Designing a nanobody against an Mrr domain-containing protein

The nanobody covers a largely helical, charge-rich surface, along with neighbouring loops, on a type IV restriction endonuclease Mrr domain-containing protein from Caudoviricetes. Every structure here is computed, and every binding outcome is inferred from those structures rather than measured.

Target sequence: MSKSKAKGTAFETLIVGYLKDTYPNVERRTLSGVHDKGDIAGTNKKLIWECKDHKTLNFSGWLKEAEVERGNANAEYGIVVAKRRGHGDAGAQYAVLTLEALVQLLKKAGLV

Starting nanobody: EVQLVESGGGLVQAGGSLRLSCVASGITNSGGSRAWYRQPPGNERDWVATISGGDTYYADSVKGRFTVSRDNAKNTLYLQMNSLEPEDTATYYCWDGANFIWGQGTLVTVSS

The predicted pose of the binder on its target:
């Protein structure tokens, strides 16, 4: 019954483990009543993380979910982290943003 | 070079309606998202709605009552606000994602 949820939970745990080197307080967001704020808490209030571990990639649908979550959290960026088939390392997974969001980040980083 | 000017705010009784407008000037290309935010008195700025491409997104608190739309020929973003409640009282701000700029705001006051 919950095989998809168990798979998604394992993927979230993988990403949390990777992010702890940068965000010591990062954890999975398990609050069901605040489901529109992303899967990961404890990074930065401006960031919302939506983790997806699905056989078929659906970046368009996932970015739509991330926008609602970003807005409800009053954050600046909604980031989709998607499982990359054949790649087990957390840092090798897809991180998906709109081009607009990426350009905003590049400007803040001084790469423009 | 890009400027956003909101208008249409004012005093309205609970249950009433208002339509806000945000006119953009200096824009040569707008392939990005547009959004409405609001800042209730003494509070942080909160997301209200986003329009991107043909898709619209709403905060839970306004879904079903507010409608965001845009007229690209007039470079104008709209927010139709129906069934207004006192908690909708705020300064409403327009935001442009392509240029990362804010308007100056228009005050909406909803009295009971």
């Amino acid at each position: 019954m919950s095989k998809s949820k168990a798979k998604g939970t394992a993927f979230e745990t993988l990403i949390v483990g990777y992010l702890k080197d940068t965000y010591p307080n990062v954890e999975r967001r398990t609050l069901s009543g605040v489901h529109d704020k992303g899967d990961i808490a404890g990074t930065n209030k401006k960031l919302i993380w939506e983790c997806k571990d699905h056989k078929t990639l659906n970046f368009s649908g996932w970015l739509k979910e991330a926008e609602v979550e970003r807005g409800n959290a009053n954050a600046e960026y909604g980031i989709v982290v998607a499982k990359r088939r054949g790649h087990g390392d957390a840092g090798a997974q897809y991180a998906v943003l709109t081009l607009e969001a990426l350009v905003q980040l590049l400007k803040k980083a001084g790469l423009v | 070079e890009v400027q956003l000017v909101e208008s249409g705010g004012g005093l309205v009784q609970a249950g009433g309606s208002l339509r806000l407008s945000c006119v953009a000037s200096g824009i040569t290309n707008s392939g990005g998202s547009r959004a409405w935010y609001r800042q209730p008195p003494g509070n942080e700025r909160d997301w209200v709605a986003t329009i991107s491409g043909g898709d619209t997104y709403y905060a839970d608190s306004v879904k079903g009552r507010f409608t965001v739309s845009r007229d690209n020929a007039k470079n104008t973003l709209y927010l139709q606000m129906n069934s207004l409640e006192p908690e909708d009282t705020a300064t409403y701000y327009c935001w442009d994602g392509a240029n990362f700029i804010w308007g100056q705001g228009t005050l909406v006051t909803v009295s009971s």

Numbering runs sequentially along each chain, not by an antibody scheme. Each candidate is made from and compared with the running best, initially the starting nanobody. Mutations are always in the binder.

Thr50 in the binder's CDR2 hydrogen-bonds to and packs against target Glu67. What does T50Y do?

Result: Predicted binding is greatly reduced, and the model cannot place the binder reliably. The tyrosine ring is probably too large for this spot.

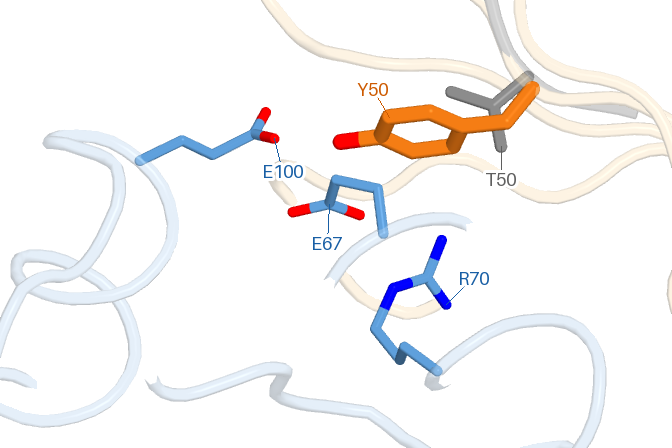
T50Y beside target Glu67, Arg70 and Glu100, with the old side chain gray, the new one orange and target residues blue. Here and below, any dashes link polar atoms that lie close in one sampled model; the text follows the consensus of the predictions, so the two can differ.

In CDR2, Asp55 forms a salt bridge with target Lys64, and Tyr57 rests on target Lys64, Glu67 and Val68. CDR3's Phe100 lies against target Gln104. How do D55H, Y57F and F100I fare together?

Result: This is a much poorer predicted binder, with no dependable pose. Losing the negative charge opposite Lys64 is a plausible cause, but no mutation is tested alone.

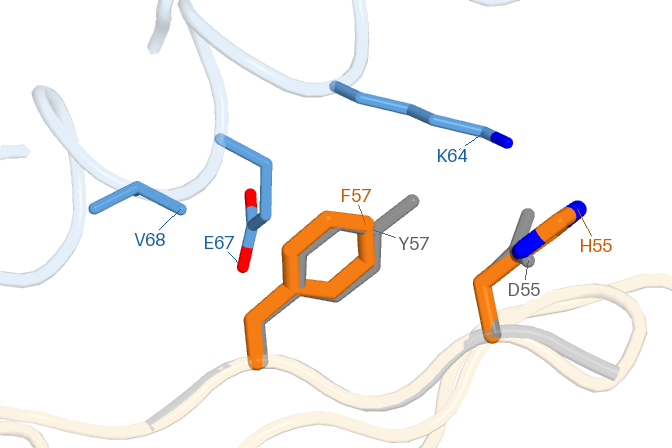
Y57F and D55H laid onto the earlier pose, near target Lys64, Glu67 and Val68.

Ser33 in CDR1 hydrogen-bonds to target Glu100 through both side chain and backbone, while Thr50 meets target Glu67. What follows from S33M with T50S?

Result: Predicted binding is improved, and this becomes the running best. Met33 keeps the backbone bond and packs on Glu67, while Ser50 retains threonine's contacts. Binder Phe100 gains target Tyr77, and binder Ala98 trades its backbone bond to Glu100 for packing. The added nonpolar contact may explain the gain.

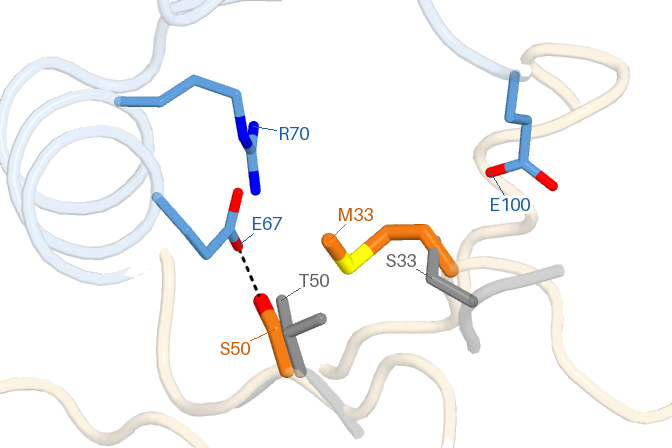
T50S and S33M with target Glu67, Arg70 and Glu100.

Binder Met33 now touches target Glu67 and Glu100. What if M33S restores the serine while Ser50 stays?

Result: The reversal is predicted to diminish binding sharply. Ser33 regains its side-chain bond to Glu100, but packing on Glu67 disappears, as does binder Phe100's contact with target Lys108. Methionine evidently matters alongside Ser50, perhaps by filling space that serine leaves empty.

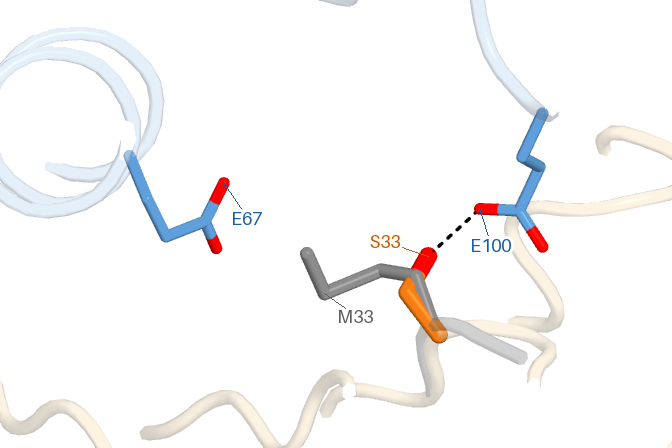
M33S with target Glu67 and Glu100.

Binder Phe100 sits against target Glu76, Tyr77, Gln104 and Lys108. How does F100Y compare?

Result: The added hydroxyl is expected to hurt binding. Tyr100 hydrogen-bonds to and packs on Glu76 but leaves the other partners, and contacts shift elsewhere. The new bond may pull the ring out of place.

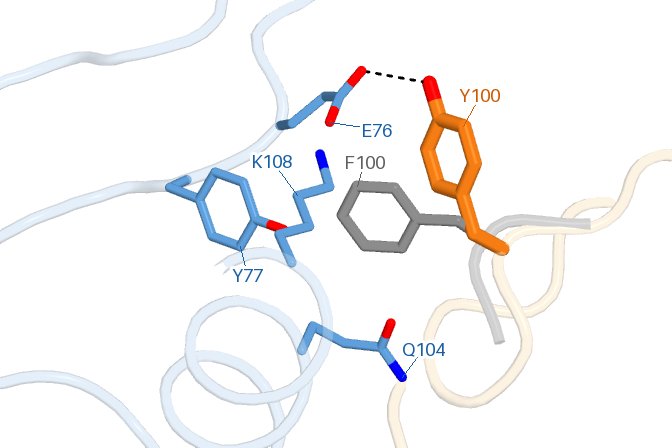
F100Y with target Glu76, Tyr77, Gln104 and Lys108.

Gly32 in CDR1 grazes target Glu100, Gly97 in CDR3 grazes target Glu100 and Gln104, and Phe100 occupies the patch around target Tyr77. What do G32A, G97S and F100A do?

Result: The candidate is a poorer predicted binder. Ala32 still only brushes Glu100, Ser97 bonds to Glu100 and Gln104, and Ala100 makes no lasting contact. Binder Met33, Ser50 and Ala98 also lose packing, which may outweigh the new bonds.

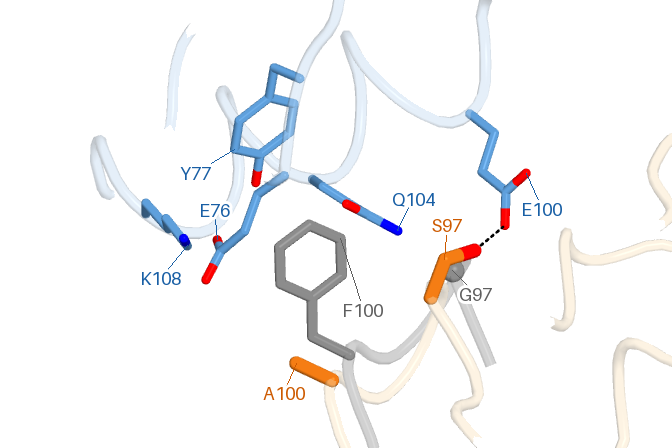
F100A and G97S with target Glu76, Tyr77, Glu100, Gln104 and Lys108.

Binder Ser50 bonds to target Glu67, Ala98 leans on target Glu100, and Phe100 lies by target Tyr77. What comes of S50L, A98G and F100W?

Result: Predicted binding is heavily reduced, and no convincing complex forms. Leucine adds bulk and removes the hydroxyl at position 50, a likely problem, though the other mutations may contribute.

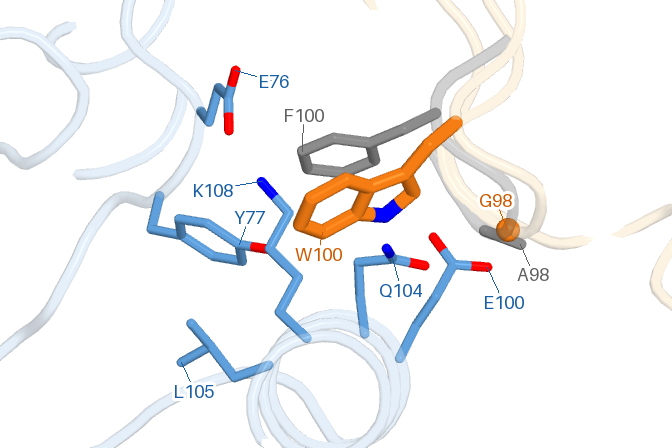
F100W and A98G laid onto the earlier pose, near target Glu76, Tyr77, Glu100, Gln104, Leu105 and Lys108.

Binder Met33 packs on target Glu67, and Phe100 reaches target Lys108 and its neighbours. What about M33S with F100K?

Result: The pair is expected to hurt binding badly, leaving the pose uncertain. M33S is already costly alone, so repulsion between the new lysine and Lys108 is only a possibility.

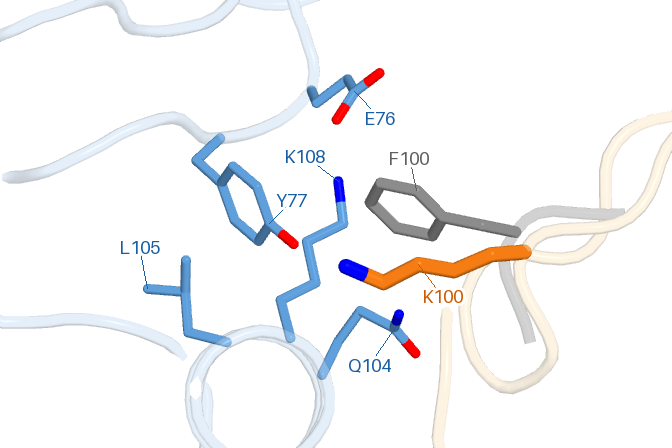
F100K laid onto the earlier pose, near target Glu76, Tyr77, Gln104, Leu105 and Lys108.

Binder Gly97 makes only glancing contact with target Glu100 and Gln104. What does G97Y change?

Result: The mutation is predicted to boost binding and joins the running best. Tyr97 packs on target Glu100 and Ala101, bonds to the backbone of Glu76, and uses its own backbone to bond to Gln104. Binder Ala98 adds backbone bonds to target Gln104 and Lys107. A long side chain with a polar tip appears to fill unused room.

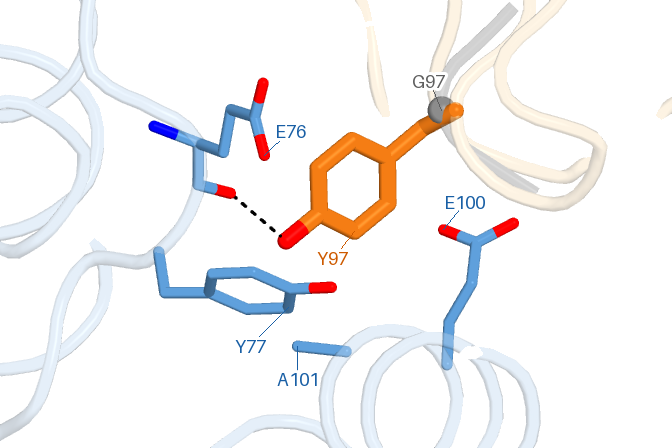
G97Y with target Glu76, Tyr77, Glu100 and Ala101.

Ser52 in CDR2 has no persistent target contact. Does S52T matter?

Result: Predicted binding is essentially unchanged, probably because Thr52 also stays clear of the target. Binder Met33 loses its packing on target Glu67, so that contact alone seems not to explain methionine's value.

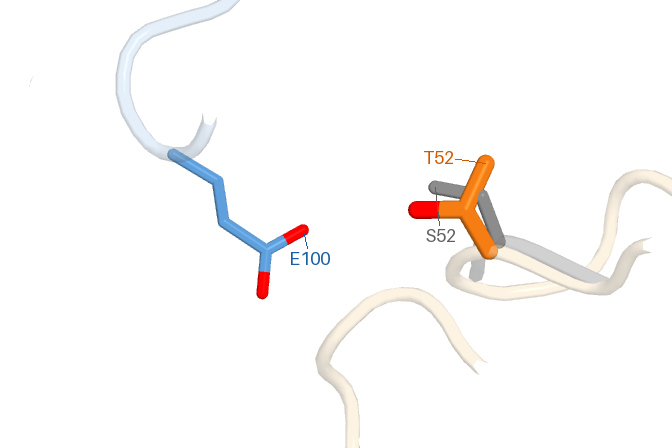
S52T with target Glu100.

Binder Ala98 packs on target Glu100, and its backbone bonds to target Gln104 and Lys107. What is the effect of A98S?

Result: Predicted binding stays about level, so alanine remains. Ser98 keeps those contacts and adds a hydrogen bond to Glu100, which may merely replace one made with water.

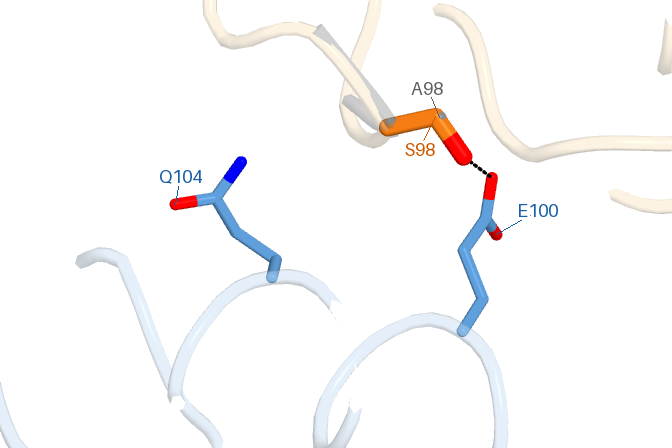
A98S with target Glu100 and Gln104.

With Tyr97 present, binder Phe100 still touches target Glu76, Tyr77, Gln104 and Lys108. How does F100N fare?

Result: It makes little difference to predicted binding and is not kept. Asn100 only skims Glu76, Gln104 and Lys108. The ring is dispensable here, possibly because Tyr97 now anchors CDR3.

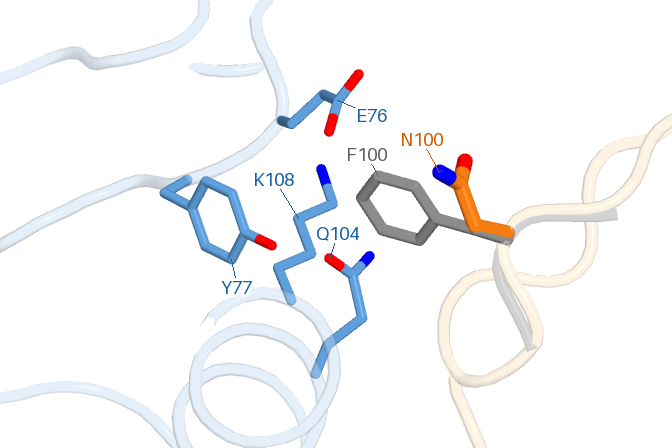
F100N with target Glu76, Tyr77, Gln104 and Lys108.

Thr28 in CDR1 has no regular target partner, Ser50 bonds to target Glu67, and Ala98 meets target Glu100, Gln104 and Lys107. What do T28I, S50T and A98S do?

Result: This is neither a better nor a poorer predicted binder, and the running best stands. Ile28 stays off the target, Thr50 bonds to and packs on Glu67, and Ser98 bonds to Glu100 and Lys107. Either small hydroxyl residue seems to suit position 50.

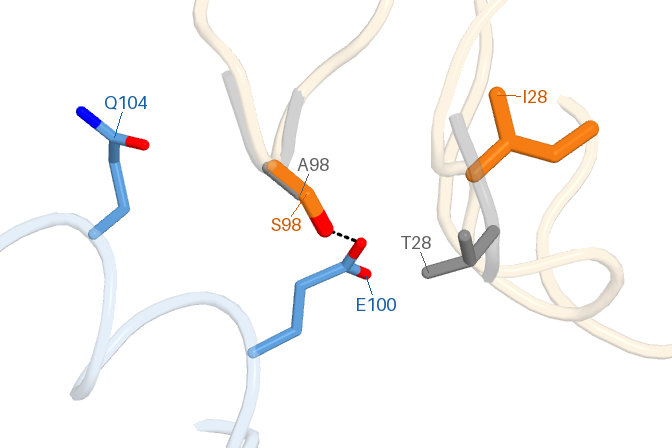
A98S and T28I with target Glu100 and Gln104.

Binder Met33 packs on target Glu67 and bonds through its backbone to target Glu100. What does M33S do alongside Tyr97?

Result: Predicted binding is again greatly reduced. Ser33 adds a bond to Glu100 but loses Glu67, and binder Tyr97 loses its backbone bond to target Gln104. Methionine may help seat the loops, though the contacts do not fully explain so large a drop.

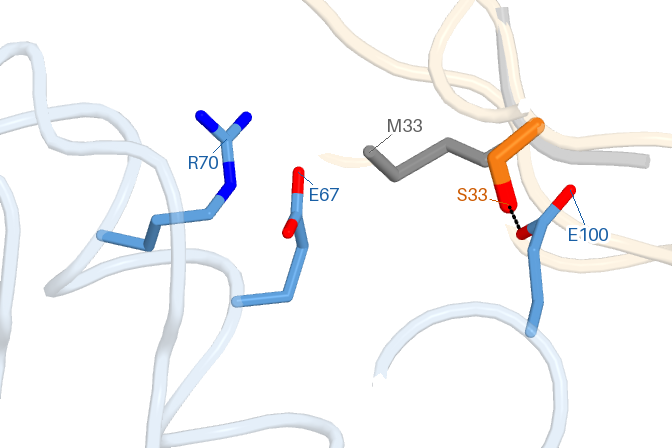
M33S with target Glu67, Arg70 and Glu100.

Binder Ser50 bonds to target Glu67, Ala98 lies against target Glu100, and Asn99 brushes target Gln104 and Lys107. What follows from S50E, A98L and N99L?

Result: Together they are predicted to diminish binding severely, and the model settles on no clear pose. Glu50 would face the like-charged Glu67, and the leucines could crowd CDR3, but these effects cannot be separated.

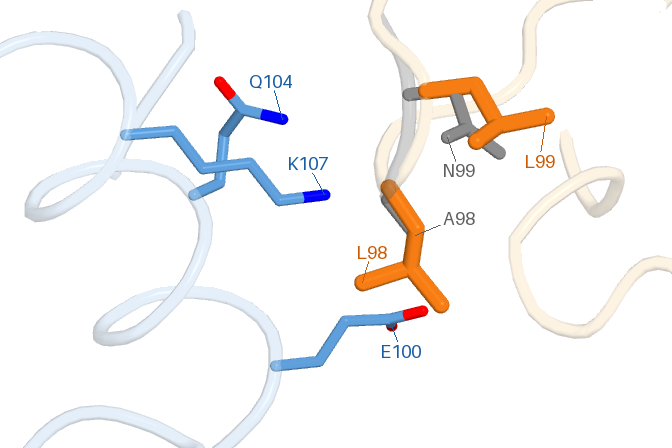
A98L and N99L laid onto the earlier pose, near target Glu100, Gln104 and Lys107.

Binder Ser50 offers its hydroxyl to target Glu67. What happens with S50V alone?

Result: It gives a far poorer predicted binder, without a trustworthy pose. Valine is about the size of the tolerated threonine, which suggests that the hydroxyl itself is needed.

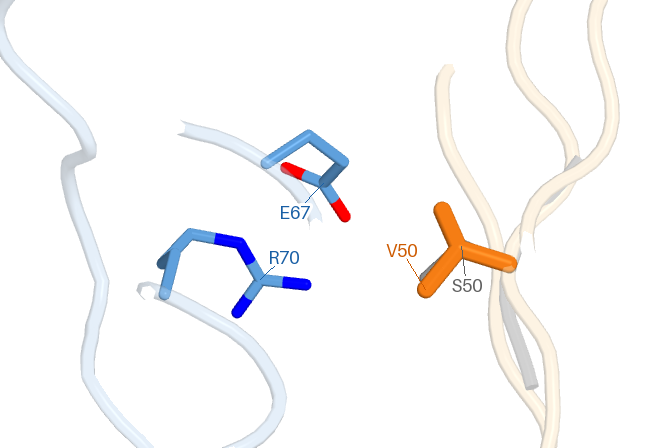
S50V laid onto the earlier pose, near target Glu67 and Arg70.

Binder Tyr57 rests on target Lys64, Glu67 and Val68, Ala59 in CDR2 grazes target Asn72, and Tyr97 spans target Glu76, Glu100, Ala101 and Gln104. How do Y57F, A59V and Y97R fare?

Result: Predicted binding is improved, making this the running best. Phe57 and Val59 keep their predecessors' contacts. Arg97 still bonds to the Glu76 backbone, packs on target Tyr77, Glu100 and Ala101, and forms a salt bridge with Glu100, despite lying near the positive target Arg70. Binder Ser50 gains a bond to Arg70 and Trp95 packs on Glu76, while Met33 slips off Glu67. The salt bridge is a likely contributor, though arginine is not tested alone.

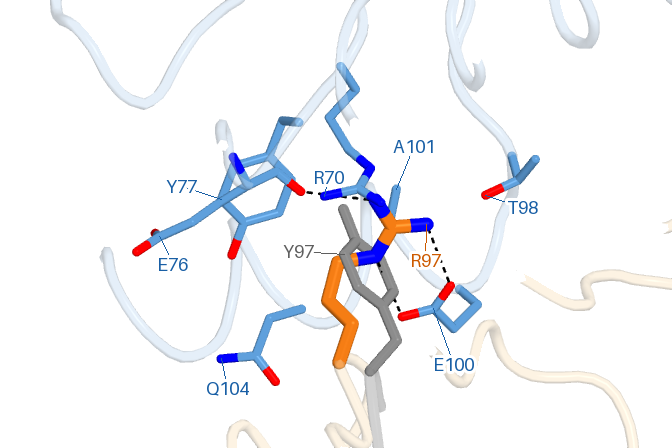
Y97R with target Arg70, Glu76, Tyr77, Thr98, Glu100, Ala101 and Gln104.

This design, carrying S33M, T50S, Y57F, A59V and G97R, is the overall best. It is a far better predicted binder than the start, with a confidently modelled interface.

Final nanobody: EVQLVESGGGLVQAGGSLRLSCVASGITNSGGMRAWYRQPPGNERDWVASISGGDTFYVDSVKGRFTVSRDNAKNTLYLQMNSLEPEDTATYYCWDRANFIWGQGTLVTVSS

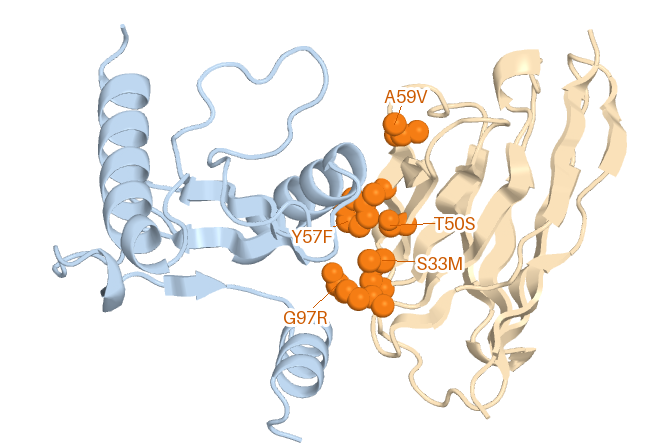
The whole final complex, with the target pale blue, the binder pale orange and side chains that differ from the start as orange spheres.

The predictions favor serine or threonine at binder position 50, facing target Glu67, and methionine over serine at 33. At 97 they favor a long side chain, tyrosine or arginine, that packs on target Glu100 and Ala101 and reaches the Glu76 backbone. The best models also keep Asp55 opposite target Lys64, an aromatic ring at 57 over target Val68, and a small residue at 98. Framework Tyr37 and Trp47, never varied, hold the target stretch from Arg70 to Asn74. Binder position 100 accepts phenylalanine or, alongside Tyr97, asparagine, while tyrosine there is disfavored in the setting tried. The predictions argue against bulk or loss of the hydroxyl at 50, and against giving up packing for an extra hydrogen bond.